# Side-chain substitutions in a nanobody against a polyketide cyclase/dehydrase

The binder covered a patch of beta strands and neighbouring loops on a polyketide cyclase/dehydrase from Paenibacillaceae. This surface offered hydrophobic side chains, exposed backbone and several acidic residues. Nothing was measured: all structures and outcomes came from computational prediction.

Target: MSTIRKEILIEAPPEQVWDAVSDIGAVHYRLVPGYTENTLVDGYERTLLLPNGGMTREYIVSIDDEERRMAYAVVEGRMPFLHHHASFQVFPHGDNGAKLIWITDFLPTHLAPEIEARIKRGAEVMKETIEAEAKGGVR

Starting nanobody: QVQLQESGGGLVQPGGSLRLSCAASGDVSSIEFMGWYRQSPGKQRELVATITSEGKIYHVYSVKGRFTISRENAKNAWYLQMNSLKPEDTGVYYCHAQLRGYRNSWGQGTQVTVSS

In silico complex, binder last:
């Protein structure tokens, strides 16, 4: 399977979830602390600096505040992608919550088990991190 | 404002070594990342290695184990030691600094050519 869709229910207002997702230079502390250590930004390029001393280079393809949608592509890193494109989109869910939709398209298809595992863990960490920021917002 | 000046490029045979140097002047206290990018013909430039103000070092996978970045804070300088050079390493190498607020400063570039 070359497409993975992950739905993440986040107990935080949609505008706060979108603020975290669209803050492209803050991945290492607003989304996935511990999985990335720092973030370099140069125009539409960001580089995620990893605990093992490696890096993942990404293009930020679009940021759409009206649709609360951000698209990015991994262009270099540990995973031997032939093609990669992904998106986050934020929707209201319930009274005070949000639904974050994370879609990842990739080739070659045999990478799917590893990508699914990374997406599952990333989703858990993002949910916990965003919810913690929303609860402790003045800290 | 930060100004960067690099040196040390050249022509080398496969398996050889080169050492690139970068010197920074101006508002050097605002630098958060000190690094090196390279640009191969017909491609976009790519980050090769960087070192943070706290001293943490990162390399792109293709050069890990062969290239070493280092810094000399007293001189506001950083270096790229390139060993076991391959033809694929050919390109223009730019020293780079990223300052607070994602502001980037670049050197003029130095050519590295790996050819038999």
């Amino acid at each position: 399977m070359s497409t993975i869709r992950k739905e993440i229910l986040i107990e935080a207002p949609p505008e706060q979830v979108w603020d975290a997702v669209s803050d492209i230079g803050a991945v290492h502390y607003r989304l996935v602390p511990g999985y990335t250590e720092n973030t370099l930004v140069d125009g539409y390029e960001r580089t995620l600096l990893l605990p093992n001393g490696g890096m993942t280079r990404e293009y930020i393809v679009s940021i759409d505040d009206e649709e609360r949608r951000m698209a990015y592509a991994v262009v270099e890193g540990r995973m031997p992608f032939l093609h990669h494109h992904a998106s986050f989109q934020v929707f209201p869910h319930g009274d005070n919550g949000a639904k974050l939709i994370w879609i990842t398209d990739f080739l070659p298809t045999h990478l799917a088990p590893e990508i699914e595992a990374r997406i599952k863990r990333g989703a858990e960490v993002m949910k916990e991190t965003i919810e913690a920021e929303a609860k402790g917002g003045v800290r | 404002q930060v100004q960067l000046q690099e040196s040390g490029g050249g022509l080398v045979q496969p398996g050889g070594s080169l050492r690139l140097s970068c010197a920074a002047s101006g508002d050097v206290s605002s630098i958060e990342f000190m690094g090196w990018y390279r640009q191969s013909p017909g491609k976009q430039r790519e980050l090769v290695a960087t070192i943070t103000s706290e001293g943490k070092i990162y390399h792109v996978y293709s050069v890990k184990g062969r290239f070493t970045i280092s810094r000399e804070n007293a001189k506001n300088a950083w270096y790229l030691q390139m060993n076991s050079l391959k033809p694929e390493d050919t390109g223009v190498y730019y020293c780079h600094a990223q300052l607070r607020g994602y502001r980037n400063s670049w050197g003029q570039g130095t050519q590295v050519t790996v050819s038999s």

Residues were numbered sequentially along each chain, without an antibody numbering scheme. Each step substituted binder residues in the parent sequence, meaning the best design up to that point.

## 1. Gln98Ile

Gln98Ile sent predicted affinity sharply down. In CDR3, the glutamine had rested against target Leu40 and hydrogen-bonded to the backbone of target Val41. The variant had no reliable pose, but isoleucine cannot form that bond, which suggested a need for a polar tip here. The parent sequence was kept.

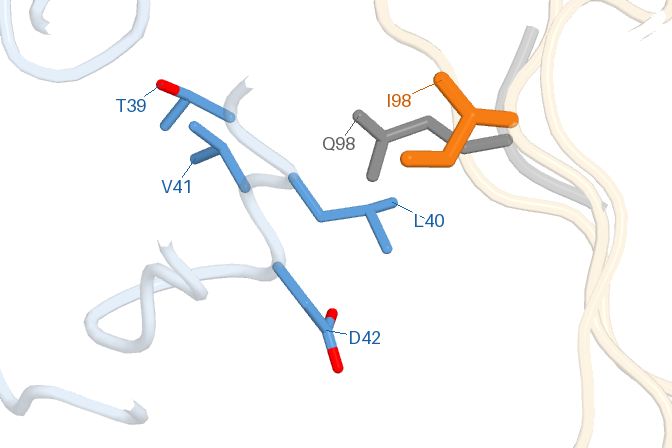
Gln98Ile overlaid on the parent pose near target Leu40 and Val41, with the old side chain gray, the new one orange and target residues blue. Only one of the repeated predictions is pictured each time, with dashes for its possible hydrogen bonds; the text follows the consensus of the predictions, so the two can differ.

## 2. Tyr58Phe/Tyr102Ile

Against the parent sequence, Tyr58Phe/Tyr102Ile was predicted to bind far worse and was dropped. Tyr58, in CDR2, had hydrogen-bonded to target Glu37 while lying against target Leu49 and Gly53. Tyr102, in CDR3, had touched target Gly25 and Val41 and bonded to the Gly25 backbone. Both hydroxyls were removed and no dependable pose emerged, so neither change could be singled out.

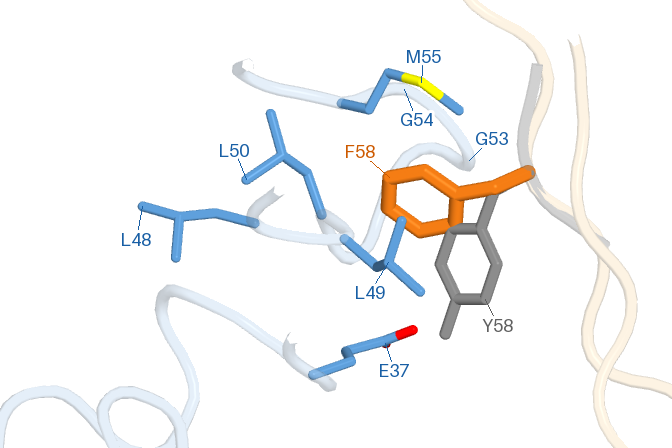
Tyr58Phe overlaid on the parent pose near target Glu37, Leu49 and Gly53.

## 3. Tyr58Arg/Asn104Ile

Tyr58Arg/Asn104Ile strongly disfavored modelled binding and was discarded. Arginine might in principle have paired with target Glu37, but it lacked the aromatic ring. Isoleucine could not reproduce the hydrogen bonds from CDR3 Asn104 to target Asp42 and the Val41 backbone. With the pose uncertain, either loss could have been responsible.

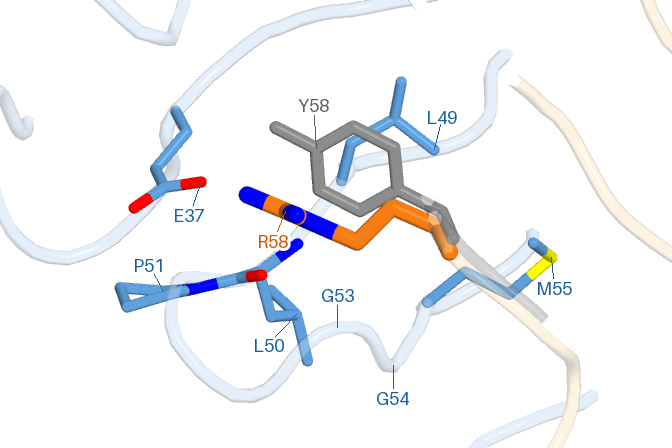
Tyr58Arg overlaid on the parent pose near target Glu37 and Leu49.

## 4. Thr50Asp

Thr50Asp brought a large predicted impairment and was rejected. This CDR2 threonine had sat against target Leu40 and Leu49. The variant could not be placed with confidence, plausibly because burying a carboxylate against leucines costs it its water without supplying a partner.

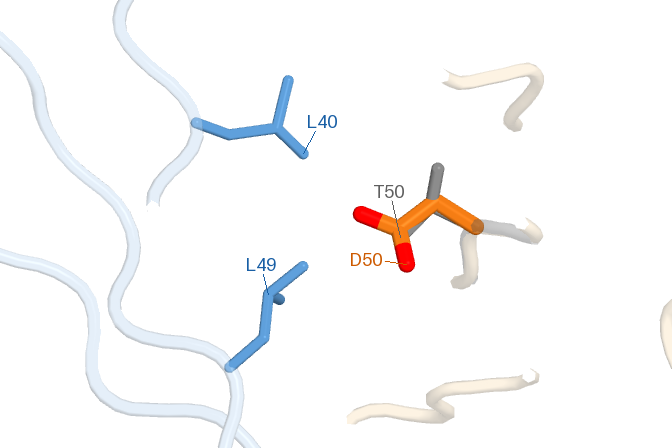
Thr50Asp overlaid on the parent pose beside target Leu40 and Leu49.

## 5. His59Phe

With His59Phe, the target was expected to be held more tightly, and this variant became the parent sequence. Both residues at this CDR2 position made the same backbone-to-backbone hydrogen bond with target Gly53. Framework Trp106 newly met target Asp42, but the contacts did not directly explain the gain.

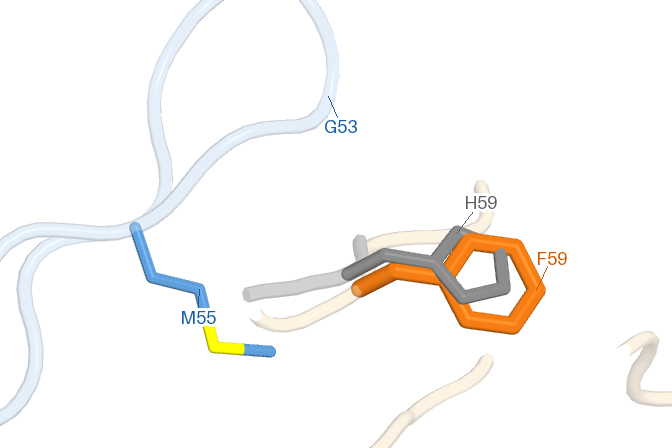
His59Phe beside target Gly53 and Met55.

## 6. Lys56Tyr

The Lys56Tyr binder was predicted to bind far less avidly than the parent sequence, which was retained. The CDR2 lysine had formed a salt bridge with target Glu37, whereas tyrosine found no lasting partner. Binder Val60 gained contact with target Met55, and binder Trp106 left target Asp42. Losing the charge pair was the likeliest cause.

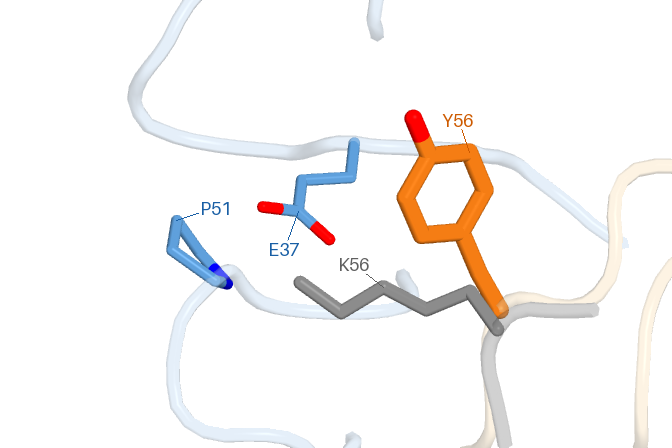
Lys56Tyr near target Glu37 and Pro51.

## 7. Lys56Tyr/Tyr102Ile

Computed affinity fell steeply with Lys56Tyr/Tyr102Ile, and the pair was set aside. It removed the side chains that bonded to target Glu37 and Gly25, and left no trustworthy pose. Since Lys56Tyr was already damaging alone, this step said little about Ile102.

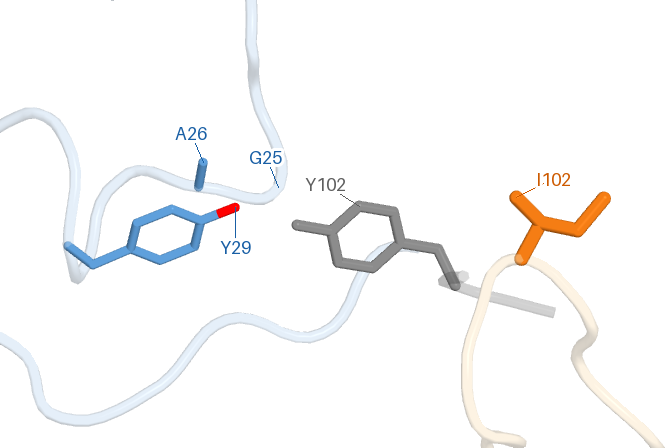
Tyr102Ile overlaid on the parent pose near target Gly25, Ala26 and Tyr29.

## 8. Phe33Leu/Ile57Ser

Compared with the parent sequence, Phe33Leu/Ile57Ser was far better in predicted binding and replaced it. In CDR1, leucine kept phenylalanine's contacts with target Asn38, Leu40 and Leu49. In CDR2, serine only grazed target Gly53, as isoleucine had.

Nearby, binder Lys56 gained a hydrogen bond to the target Pro51 backbone, and binder Gln98 switched its backbone partner from target Val41 to Thr39. Smaller side chains may have let the loops settle more closely, but neither substitution was tested alone.

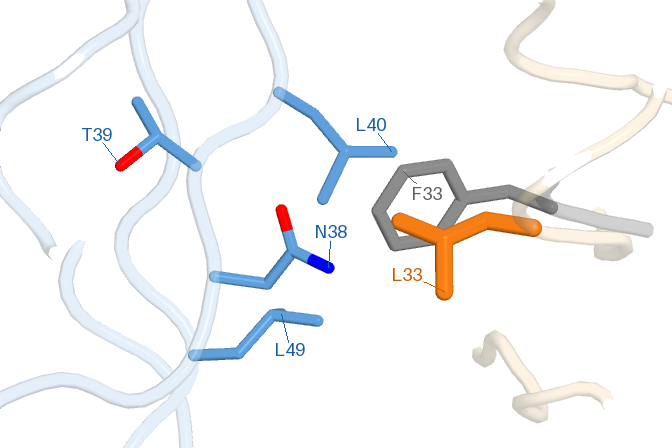
Phe33Leu against target Asn38, Leu40 and Leu49.

## 9. Tyr102Phe

Tyr102Phe disfavored binding in the prediction and was not kept. The tyrosine had by then been hydrogen-bonding to target Tyr29 as well as the Gly25 backbone. Phenylalanine lay against target His28 and Tyr29 without those bonds, and binder Gln98 lost touch with target Leu40. The hydroxyl apparently helped anchor CDR3.

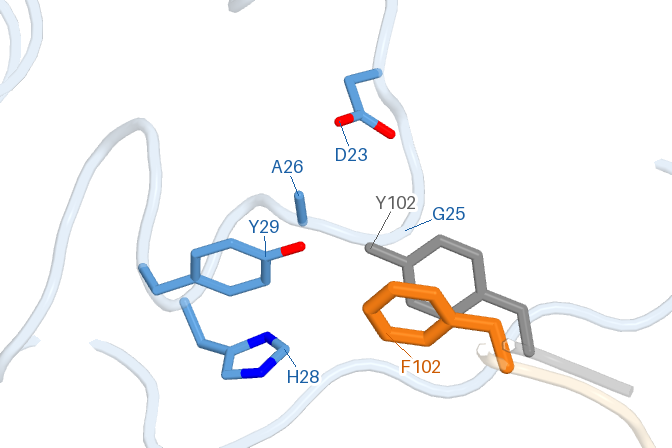
Tyr102Phe near target Gly25, His28 and Tyr29.

## 10. Asn104Phe

Asn104Phe severely impaired modelled binding, so the parent sequence stood. Asparagine had bonded to the backbone of target Val41, while phenylalanine made no persistent contact. A new contact between binder Tyr102 and target Tyr29 did not compensate. As in step 3, a hydrophobic residue seemed ill suited to this polar site.

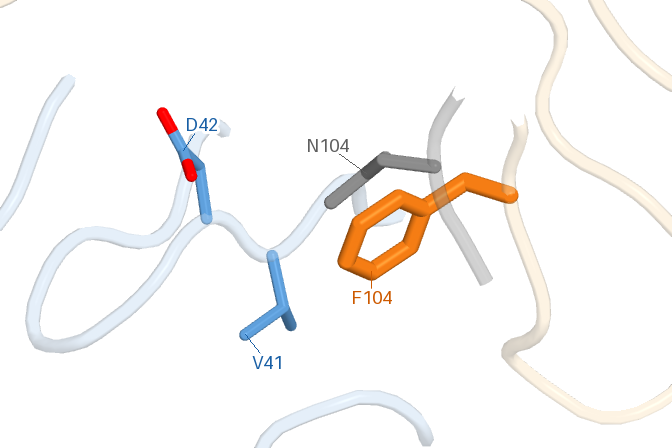
Asn104Phe near target Val41 and Asp42.

## 11. Phe59Met

With Phe59Met, the target was expected to be held much more weakly, and phenylalanine stayed. The backbone bond to target Gly53 survived, so the contacts left the loss unexplained. Hydrophobicity alone evidently did not suffice; the rigid ring may have supported the shape of CDR2.

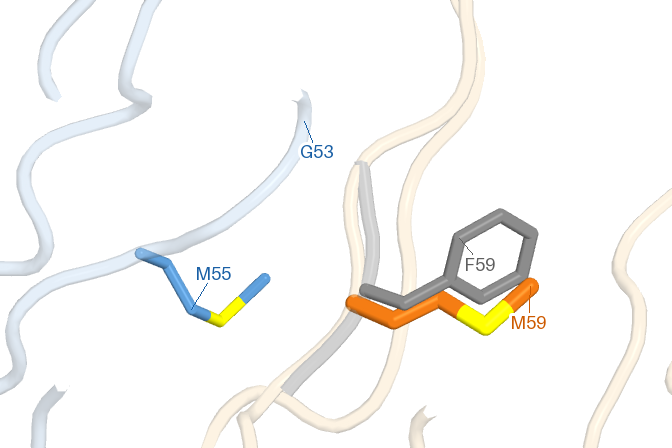
Phe59Met beside target Gly53 and Met55.

## 12. Ser57Arg/Tyr58Phe

The Ser57Arg/Tyr58Phe binder was predicted to bind less avidly than the parent sequence and was dropped. Arginine lost serine's glancing contact with target Gly53 and found no stable alternative. Phenylalanine still covered target Leu49 and Gly53 but could not bond to Glu37.

The interface also shifted: CDR3 gained hydrogen bonds to target Asp23 and Val41, while framework Gln44 and Arg45 lost their bonds to target Tyr44 and Asp42. The missing hydroxyl may have contributed, though its effect was not isolated.

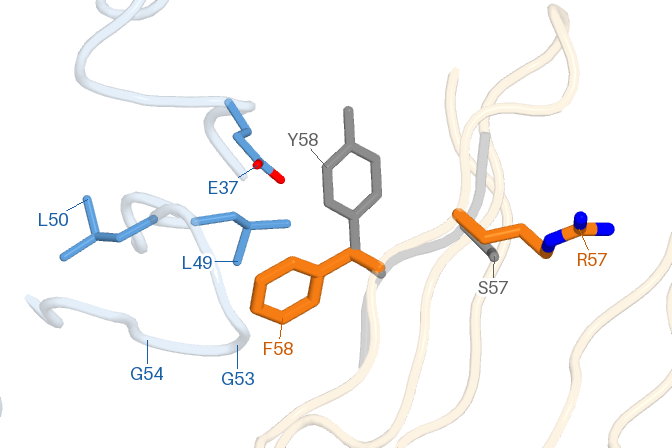
Ser57Arg/Tyr58Phe near target Glu37, Leu49 and Gly53, with the old binder overlaid on the new pose.

## 13. Tyr58Gln

Predicted affinity dropped markedly with Tyr58Gln, which was rejected. Glutamine touched target Leu49 and bonded to the Leu50 backbone, but gave up Glu37 and Gly53. Binder Phe59 also lost its bond to target Gly53, suggesting that polarity could not replace the ring's reach and shape.

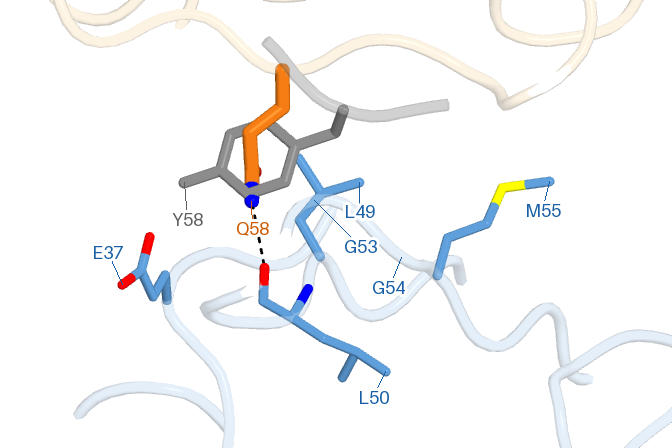
Tyr58Gln near target Glu37, Leu49, Leu50 and Gly53.

## 14. Tyr58Pro

Relative to the parent sequence, Tyr58Pro was far worse in computed binding, and tyrosine remained. Proline retained only the contact with target Leu49, and framework Leu47 parted from target Met55. Proline could not reach target Glu37 and may also have strained the binder's backbone.

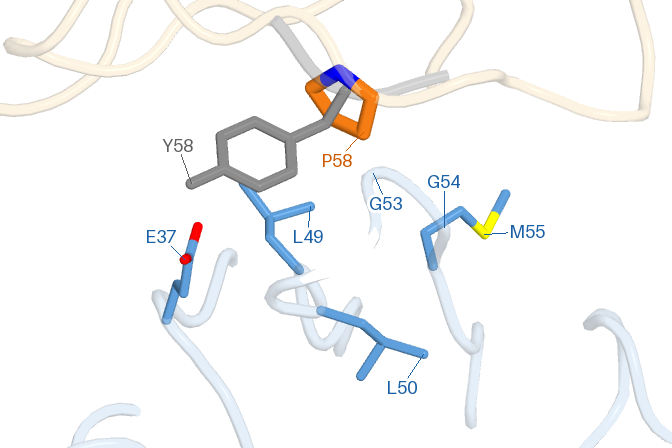
Tyr58Pro near target Glu37, Leu49 and Gly53.

## 15. Phe59His

Phe59His, a return to the original residue, disfavored predicted binding and was not adopted. Histidine merely brushed target Gly53 and Met55, and the backbone bond disappeared despite some new contacts elsewhere. Histidine had made that bond in the starting design, so its loss was at most a partial explanation. The preference for phenylalanine agreed with step 5.

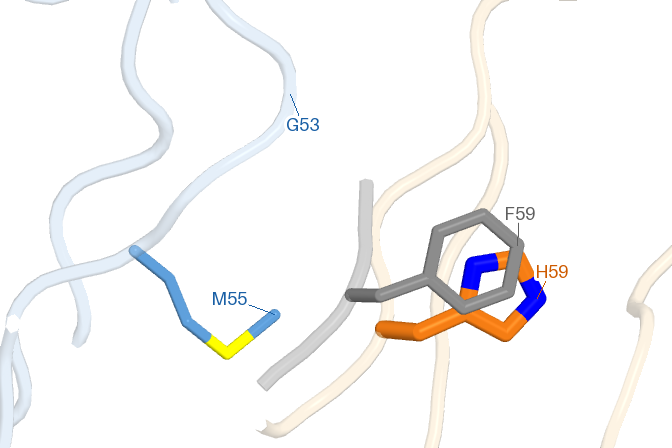
Phe59His beside target Gly53 and Met55.

## 16. Gln98Arg

Gln98Arg enhanced predicted binding and was carried forward. Arginine preserved glutamine's contact with target Leu40 and its bond to the Thr39 backbone, and added a hydrogen bond to target Asn38. Binder Tyr102 shifted its packing from target Gly25 to Tyr29. Unlike isoleucine, arginine combined a nonpolar stem with a far-reaching polar tip, which probably suited this site.

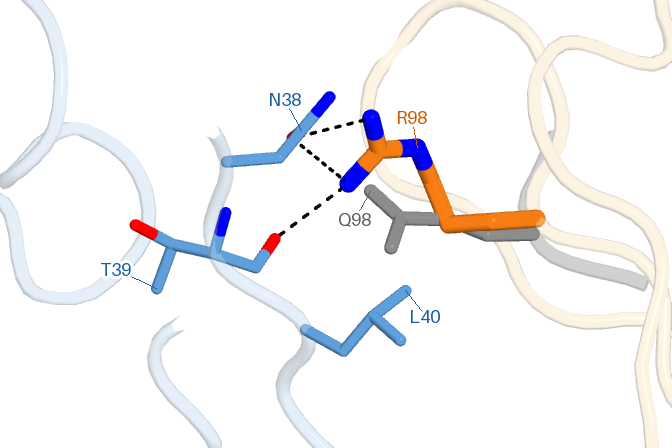
Gln98Arg against target Asn38, Thr39 and Leu40.

## What the predictions favored

The best design carried Phe33Leu/Ile57Ser/His59Phe/Gln98Arg. It had a confidently modelled interface and was predicted to bind far better than the starting nanobody.

Final sequence: QVQLQESGGGLVQPGGSLRLSCAASGDVSSIELMGWYRQSPGKQRELVATITSEGKSYFVYSVKGRFTISRENAKNAWYLQMNSLKPEDTGVYYCHARLRGYRNSWGQGTQVTVSS

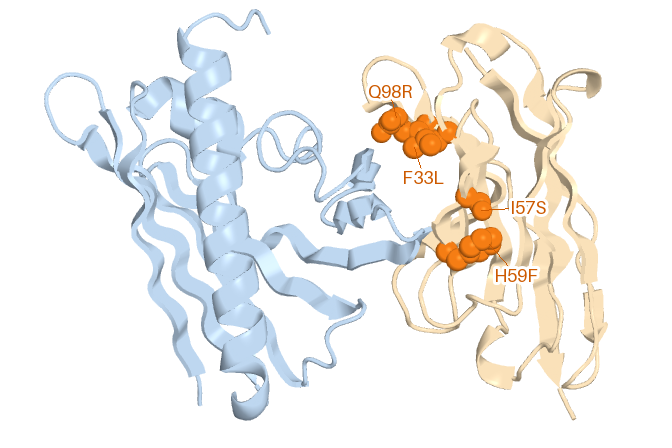
The final complex, with the target pale blue, the binder pale orange and side chains that differ from the start as orange spheres.

The predictions favored uncharged residues over target Leu40 and Leu49, supplied by binder Leu33, Leu47 and Thr50. Leu33 was supported only in combination with Ser57. Around that centre, they favored specific polar partners. Binder Lys56 offered a positive charge to target Glu37, and binder Tyr58 offered it a hydroxyl while covering target Leu49. Phenylalanine was the preferred residue at binder position 59, although the reason remained unclear.

In CDR3, the models favored a long hydrogen-bond donor at 98, tyrosine at 102 and asparagine at 104. Framework Arg45 and Glu46 formed salt bridges with target Asp42 and Arg57, but were never varied. The changes to avoid were a carboxylate against the leucines, removal of the charge at 56, replacement of the rings at 58 and 59, and purely hydrophobic side chains where CDR3 made hydrogen bonds.